A phenylalanine sits on a strand of our target, a bacterial phage virion morphogenesis protein, where both a helix and a loop of the starting binder meet it. That binder is a 70-residue minibinder with three helices, and the loop, which we will call the central loop, links helices 2 and 3. All structures and binding effects here come from computation, not measurement.

Target sequence: MNKEFDELTGILKDLANLQGSELLTRANSNMASTLLKDIEDCFENESDAKGNKWAKRKDKKDHKLLFNTGDLGNHWDTKADNKGFFVFNNRGKSKSGFSYGLSHQFGSKNGIPARPFLPIKGETIQNAELNDEIKEKLLKELENTIKRALKISK

Starting binder: NRIEDLIVFIKIMIESLEEEIEEYEKKGKGFYSEELDELRRNGRPVVPVMSAEDRLEVAERILKELEEMQ

Predicted starting complex, target first:
Amino acid sequence: MNKEFDELTGILKDLANLQGSELLTRANSNMASTLLKDIEDCFENESDAKGNKWAKRKDKKDHKLLFNTGDLGNHWDTKADNKGFFVFNNRGKSKSGFSYGLSHQFGSKNGIPARPFLPIKGETIQNAELNDEIKEKLLKELENTIKRALKISK
Amino acid sequence: NRIEDLIVFIKIMIESLEEEIEEYEKKGKGFYSEELDELRRNGRPVVPVMSAEDRLEVAERILKELEEMQ
């Protein structure tokens, strides 16, 4: 195999990698949007990702304590690139640094009941994994995005 | 040949994902970006990322479908 053929093969591989990177970025963006919708539905339905209703409020209806719902339910952002995506909340902490978002997700020893809105399994955010239902949904979105972009018909 | 071109493209994507897995193993699990790690350390509600292994499985499934079309 001569030098010119090897150089051409390298150029073609570089171009394919660039196209793959753009496709993966698009797929990750689509998956982030899908995940964000599921999180927003939890707040809309007052339920976890599996459809289990959140605990009813036992105290006075103090919207500051549980949900100043405009704070926690509305300040979600996404980021996506070719290596992945993540969905995060720009709030979820008090001015004193208390993480009320995670306290609602997992519950707290101080009597805050769990009202999950992240479609995760695990007891801490550091060890959390996507639950199986959302993972399957996102993997299907990834597959569909790739197939549509490459025009692979079923 | 279109099917053959698509196979080459998917194989290259698979190689990229395999390189990502090797890099991840070298740096340890859970590290994807400084921004994600900072959000986790600060206790922000953040959803964990989907692994490169999971994405690789999807790419391999697509490759198998393409090879069956030949």

The phenylalanine is target F86. Each candidate mutates the binder and is compared with the parent, the best design so far.

## Candidate 1: aromatics in the central loop

For predicted binding, is R44W+V49F an upgrade or a downgrade?

Result: A downgrade. Binder R44 hydrogen-bonds to the backbone of target N90, whereas W44 rests against target K93. Binder V49 lies against target F86, but F49 only grazes target K83 and F85. Neighbouring loop residues also lose contacts, suggesting that one or both rings unseat the loop.

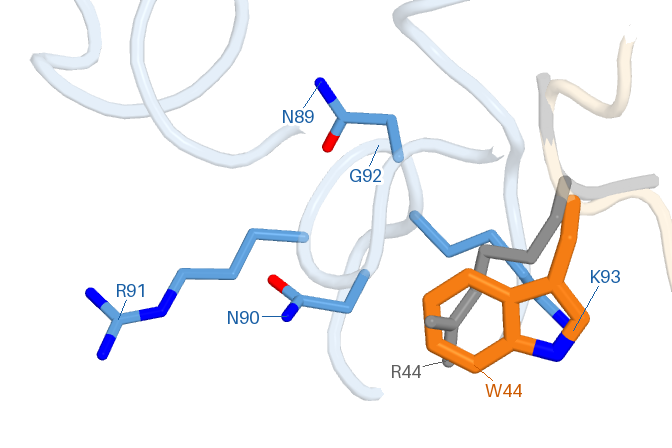
R44W near target N90 and K93, with the old side chain gray, the new one orange and target residues blue. Throughout, dashed lines are the polar contacts of just the one model drawn; the text goes by what most predictions agree on, which may be fewer bonds.

## Candidate 2: positions 2 and 42

Does R2Q+N42F weaken predicted binding?

Result: Yes, it does. Binder Q2 gains a hydrogen bond to the backbone of target S153, but F42 loses the backbone hydrogen bond that asparagine makes with target K93, and hardly reaches that residue. This loss may outweigh the gain, though neither mutation is tested alone.

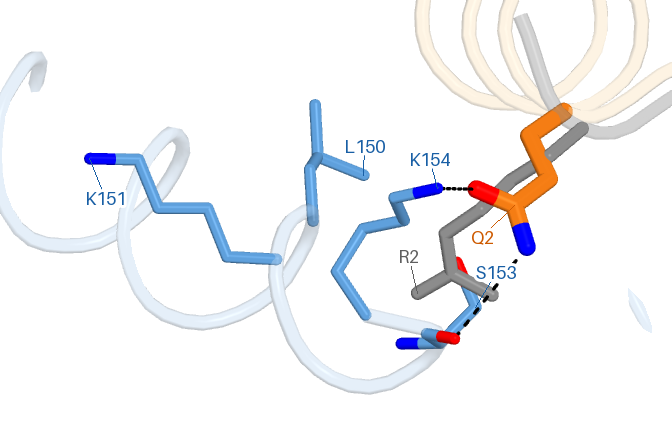
R2Q near target L150, K151 and S153.

## Candidate 3: replacing two arginines

Would R44V+R55M hurt how this binder sticks to the target?

Result: No, it is predicted to help, actually, and it becomes the parent. Both arginines give up hydrogen bonds to the target backbone. In exchange, binder V44 settles against target F88 and N90, and binder M55 against target L24, K83 and L142. Nonpolar side chains plausibly suit these partly greasy surfaces, but the credit belongs to the pair.

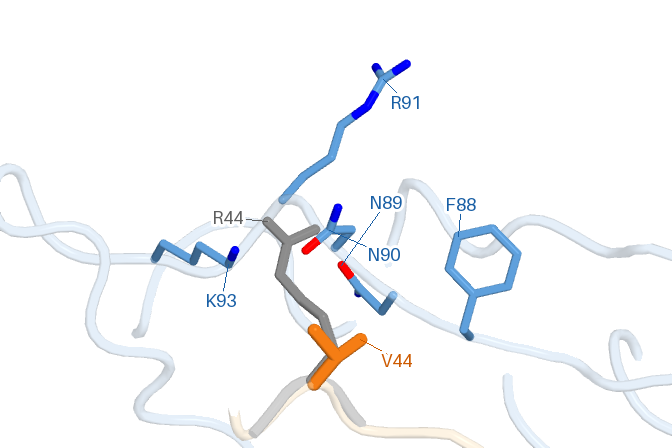
R44V near target F88, N90 and K93.

## Candidate 4: a larger ring at 31

Does F31W make this binder stickier in the prediction?

Result: No, about equally sticky, so F31 stays. Phenylalanine touches target K83; tryptophan also bonds to its backbone and reaches target G84 and F85. Meanwhile binder R40 and P45 lose contacts, which may cancel the local gain.

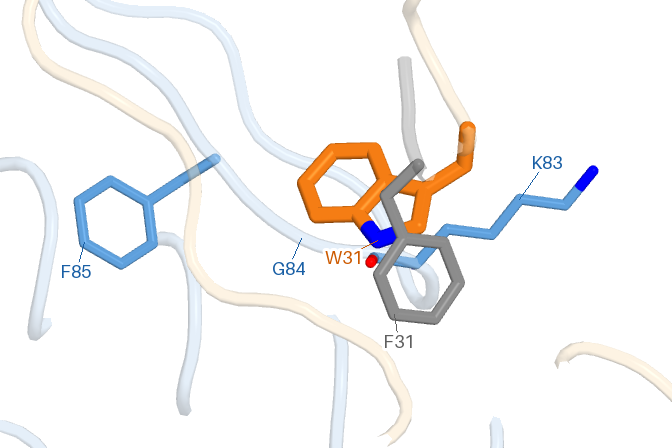
F31W beside target K83, G84 and F85.

## Candidate 5: histidine in helix 3

Is R61H an upgrade or a downgrade for modelled binding?

Result: A downgrade. Binder R61 forms a salt bridge with target E143, which the shorter, mostly neutral histidine scarcely reaches. Since this mutation comes alone, the lost charge pair is the likely cause.

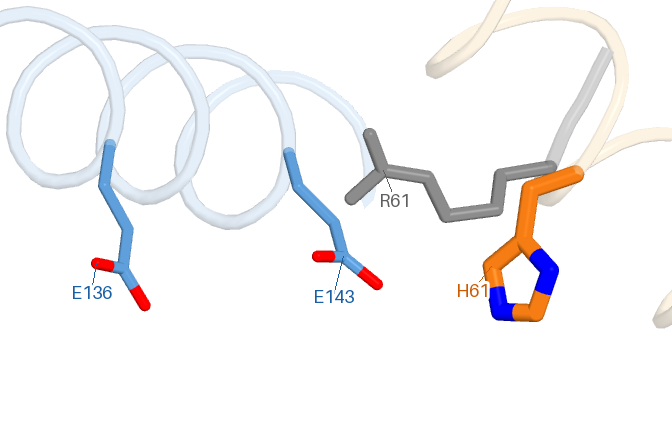
R61H near target E136 and E143.

## Candidate 6: glycine at 47

Does V47G weaken computed binding?

Result: No, binding looks unaffected, and the parent stays. Binder V47 nestles among target L35, L118, I120 and L130. Glycine gives all that up but keeps the backbone hydrogen bond with target V87. Perhaps the main chain matters most here, or new contacts elsewhere compensate.

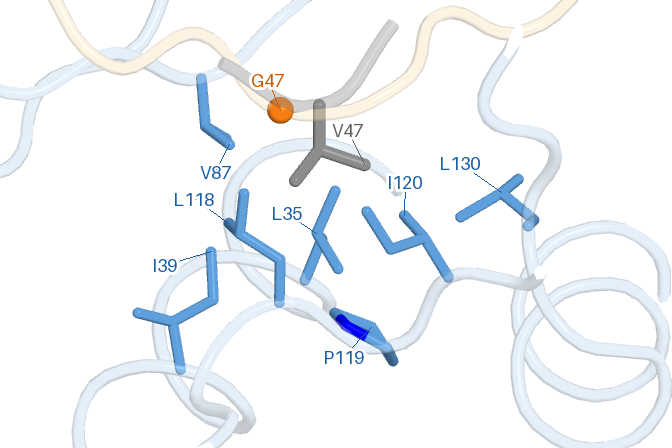
V47G among target L35, V87, L118, I120 and L130.

## Candidate 7: positions 6 and 32

Would L6K+Y32F hurt the binder's hold on the target?

Result: No, it is expected to help, and both mutations are carried forward. Binder L6 only brushes the target, while K6 hydrogen-bonds to the backbone of target L150 and K151. Without the hydroxyl, binder F32 loses a bond to the backbone of target G84 but spreads across target K79, A80, D81, G84 and F86. Either change could supply the gain.

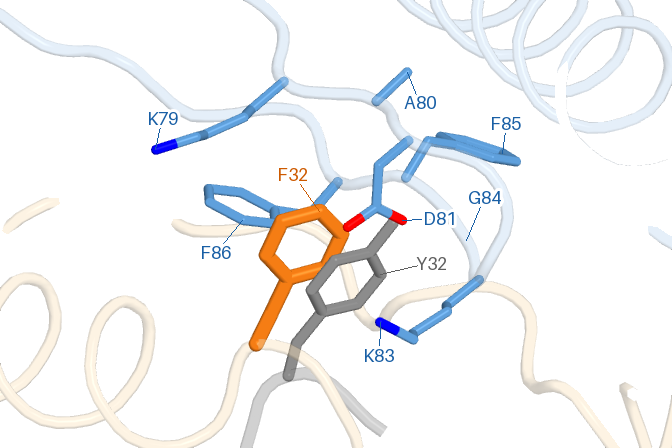
Y32F near target K79, D81, G84 and F86.

## Candidate 8: longer polar side chains

Does S16Q+A52E make the modelled binder stickier?

Result: No, about equally sticky, and neither is kept. Binder Q16 leans on target N17 and binder E52 on target K83, which the shorter originals only skim. Binder I12 and E20 lose their contacts with those same residues, so the mutations may just redistribute the work.

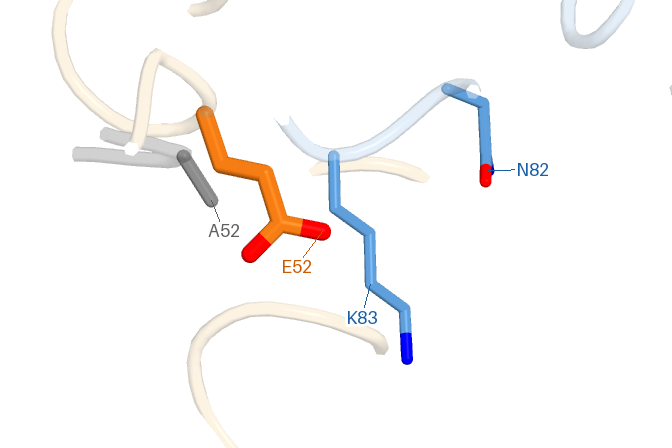
A52E beside target N82 and K83.

## Candidate 9: positions 50 and 57

For predicted binding, is M50F+E57K an upgrade or a downgrade?

Result: Neither; a sideways move that leaves the parent in place. Binder F50 keeps methionine's hydrophobic partners, target M31, F85, L138 and L139, and adds target L130. This patch seems content with either side chain. Binder position 57 makes no lasting target contact with either charge.

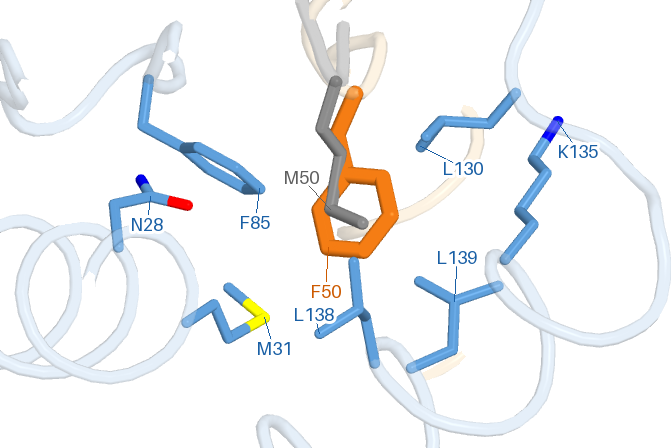
M50F among target M31, F85, L130, L138 and L139.

## Candidate 10: tyrosine in helix 1

Does L17Y weaken predicted binding?

Result: No, it strengthens it, giving a new parent. Binder L17 hardly reaches target L24, while the longer tyrosine rests against it. Binder I10 and M13 also gain contact with target I146, although binder F9 and I12 lose some contacts. The ring may seat helix 1 better on this hydrophobic surface.

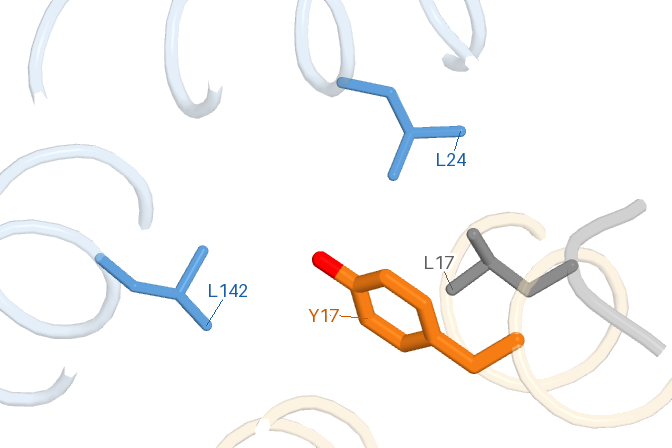
L17Y near target L24 and L142.

## Candidate 11: charges on helix 2

Would E35L+R40D hurt how this binder sticks?

Result: Yes, it is predicted to hurt badly. Binder L35 still touches target F86 but cannot replace glutamate's salt bridge to target K79. Binder R40 lies against target I125 and makes a backbone hydrogen bond with target Q126; aspartate still bonds to the glutamine but loses the packing. Both losses may contribute.

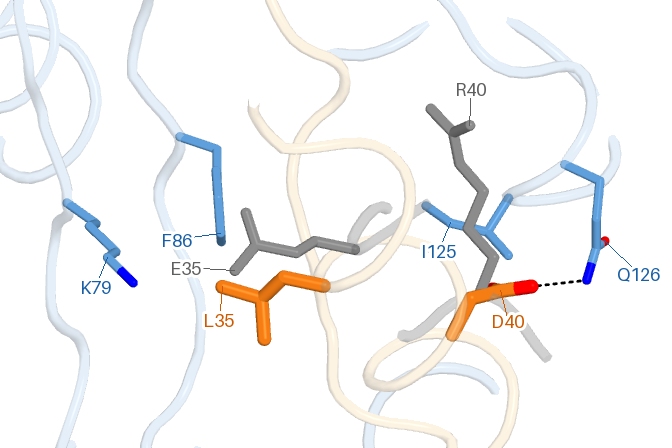
E35L+R40D with target K79, F86, I125 and Q126.

## Candidate 12: positions 35 and 44

Does E35D+V44Y make this binder stickier in the prediction?

Result: No, less sticky. Binder D35 preserves the salt bridge to target K79 and the contact with target F86. Binder Y44 keeps target N90 and K93 but loses valine's contact with target F88. That makes the ring the likelier culprit, echoing the tryptophan here, though neither is isolated.

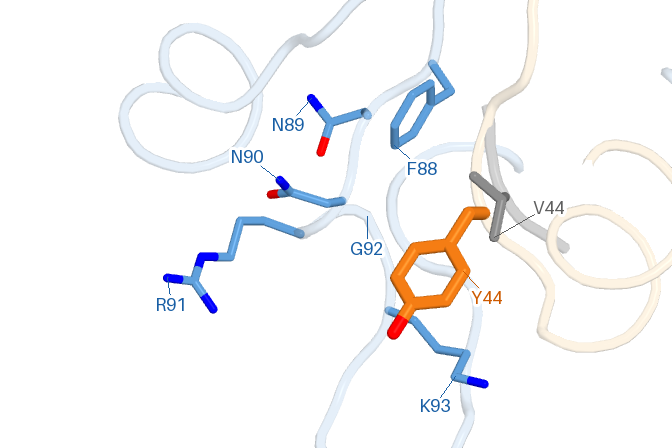
V44Y near target F88, N90 and K93.

## Candidate 13: glycine beside proline

Is V49G+M50P an upgrade or a downgrade for computed binding?

Result: Neither; a sideways move, and it is set aside. Binder V49 makes only glancing contacts in this parent, while G49 forms a backbone hydrogen bond with target F85. Binder P50 retains methionine's contacts with target F85, L130, L138 and L139, which may explain the tolerance.

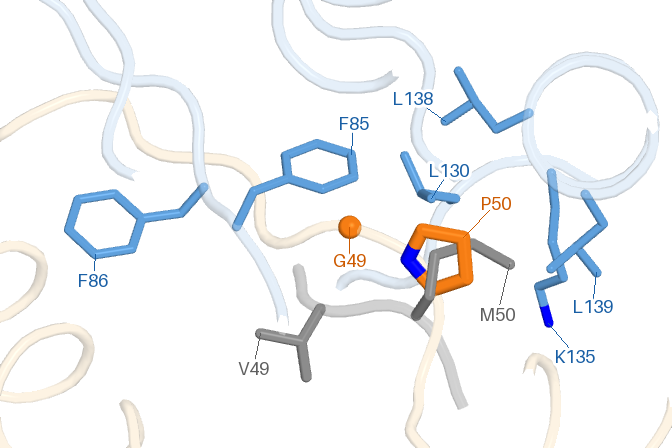
V49G+M50P near target F85, L130, L138 and L139.

## Candidate 14: two tyrosines

Does F32Y+E65Y weaken modelled binding?

Result: Yes, by a large margin. Binder Y32 keeps much of phenylalanine's packing and hydrogen-bonds to target D81. Binder Y65 escapes the like charge of target E143 and touches target I152, but forfeits glutamate's salt bridge to target K147. That bridge may matter, yet this candidate also reverses part of an earlier gain, so the blame cannot be divided.

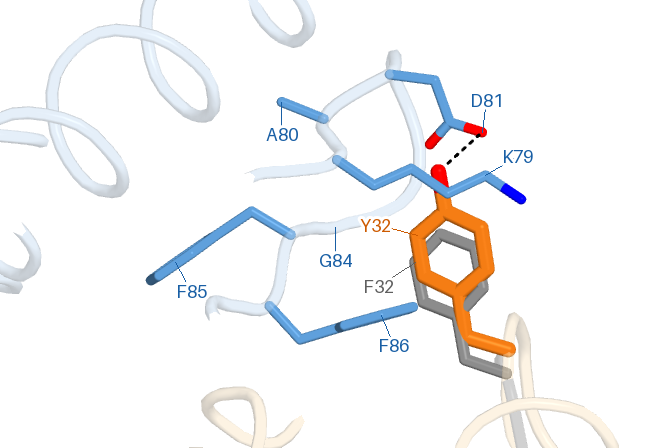
F32Y near target K79, D81, G84 and F86.

## Candidate 15: positions 6 and 16

Would K6E+S16V hurt the binder's hold?

Result: Yes, it is predicted to hurt. Binder V16 meets target L24 more fully than serine does, but binder E6 loses lysine's hydrogen bonds to the backbone of target L150 and K151. A charged glutamate cannot donate to backbone carbonyls, a plausible reason for the pair's decline.

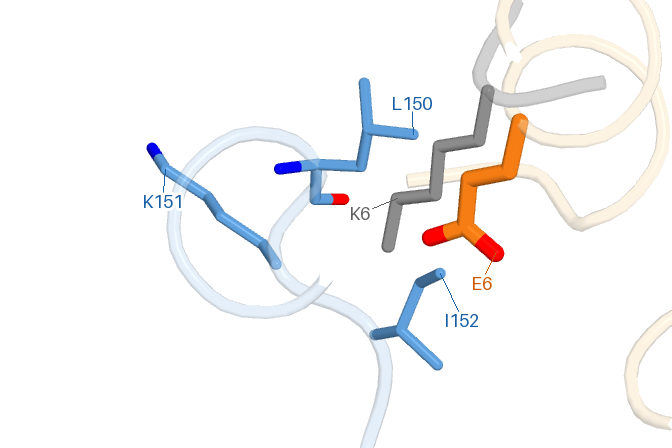
K6E beside target L150, K151 and I152.

## Candidate 16: positions 9 and 44

Does F9H+V44I make the modelled binder stickier?

Result: No, about equally sticky, so the parent stands. Binder H9 loses phenylalanine's contact with target A16, keeps target Q19 and L150, and adds a hydrogen bond to that glutamine. Binder I44, branched like valine, loses target N90 but holds target F88 and K93. Both appear to preserve what matters.

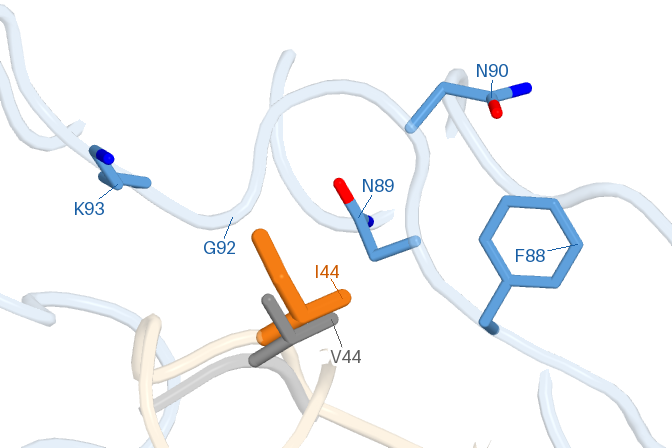
V44I near target F88, N90 and K93.

## Candidate 17: tyrosine at 48

For predicted binding, is P48Y an upgrade or a downgrade?

Result: A large downgrade. Binder P48 fits against target I120, A128 and E129. Tyrosine leaves that site for target F86, and even helix 1 contacts shift. Proline's compact shape, its constraint on the backbone, or both probably help position the loop.

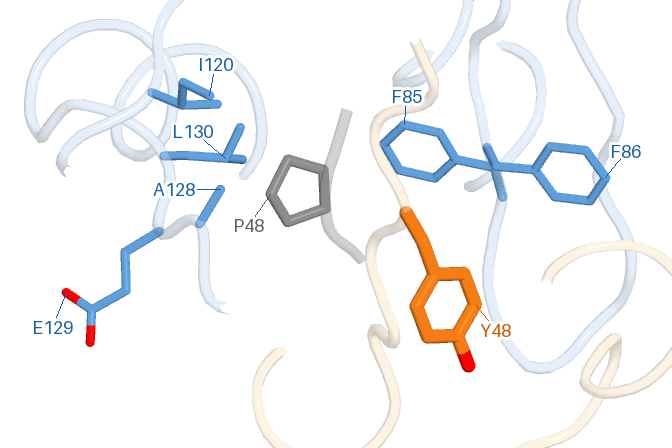
P48Y with target F86, I120, A128 and E129.

## Candidate 18: proline at 50

Does M50P alone weaken computed binding?

Result: No, binding looks unaffected, and methionine stays. Binder P50 again keeps target F85, L130, L138 and L139, now adding target K135. Other loop contacts come and go, apparently to little net effect.

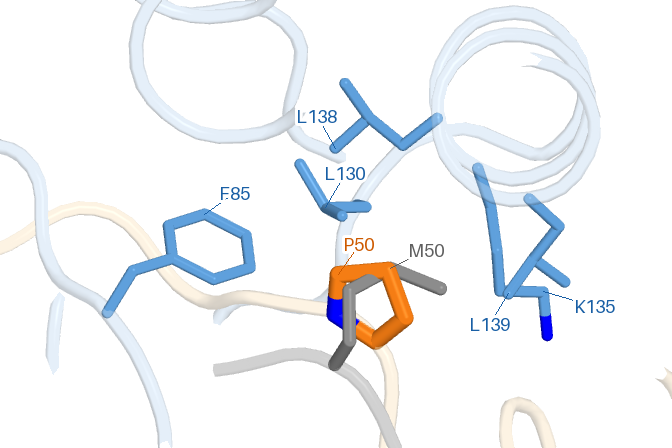
M50P among target F85, L130, K135, L138 and L139.

## The best design

Candidate 10 is the overall best, carrying L6K+L17Y+Y32F+R44V+R55M. It is predicted to bind far better than the start, and its interface is modelled with confidence.

Final binder: NRIEDKIVFIKIMIESYEEEIEEYEKKGKGFFSEELDELRRNGVPVVPVMSAEDMLEVAERILKELEEMQ

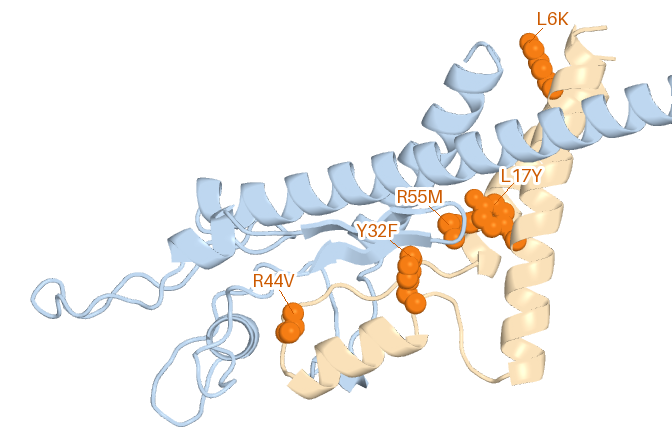
The final complex, with the target pale blue, the binder pale orange and side chains that differ from the start as orange spheres.

## What does this target want?

In the binder's central loop, the predictions favor proline at 48 and a branched aliphatic residue at 44, against target F88. Binder P45 and V47 pair their backbones with target N89 and V87, and the side chain at 47 appears dispensable. Binder position 50 accepts methionine, phenylalanine or proline.

Around that loop, they favor binder Y17 against target L24 and binder R61 opposite target E143. With less certainty, because the mutations come in pairs, they favor a binder with lysine at 6, phenylalanine at 32, arginine at 40, methionine at 55, and acids at 35 and 65 facing target K79 and K147.

The predictions argue against tyrosine at binder position 48 and, more tentatively, large rings at 42, 44 and 49. They also argue against giving up the salt bridges at binder positions 35, 61 and 65: every candidate that breaks one is predicted to bind worse, even when it gains contacts elsewhere.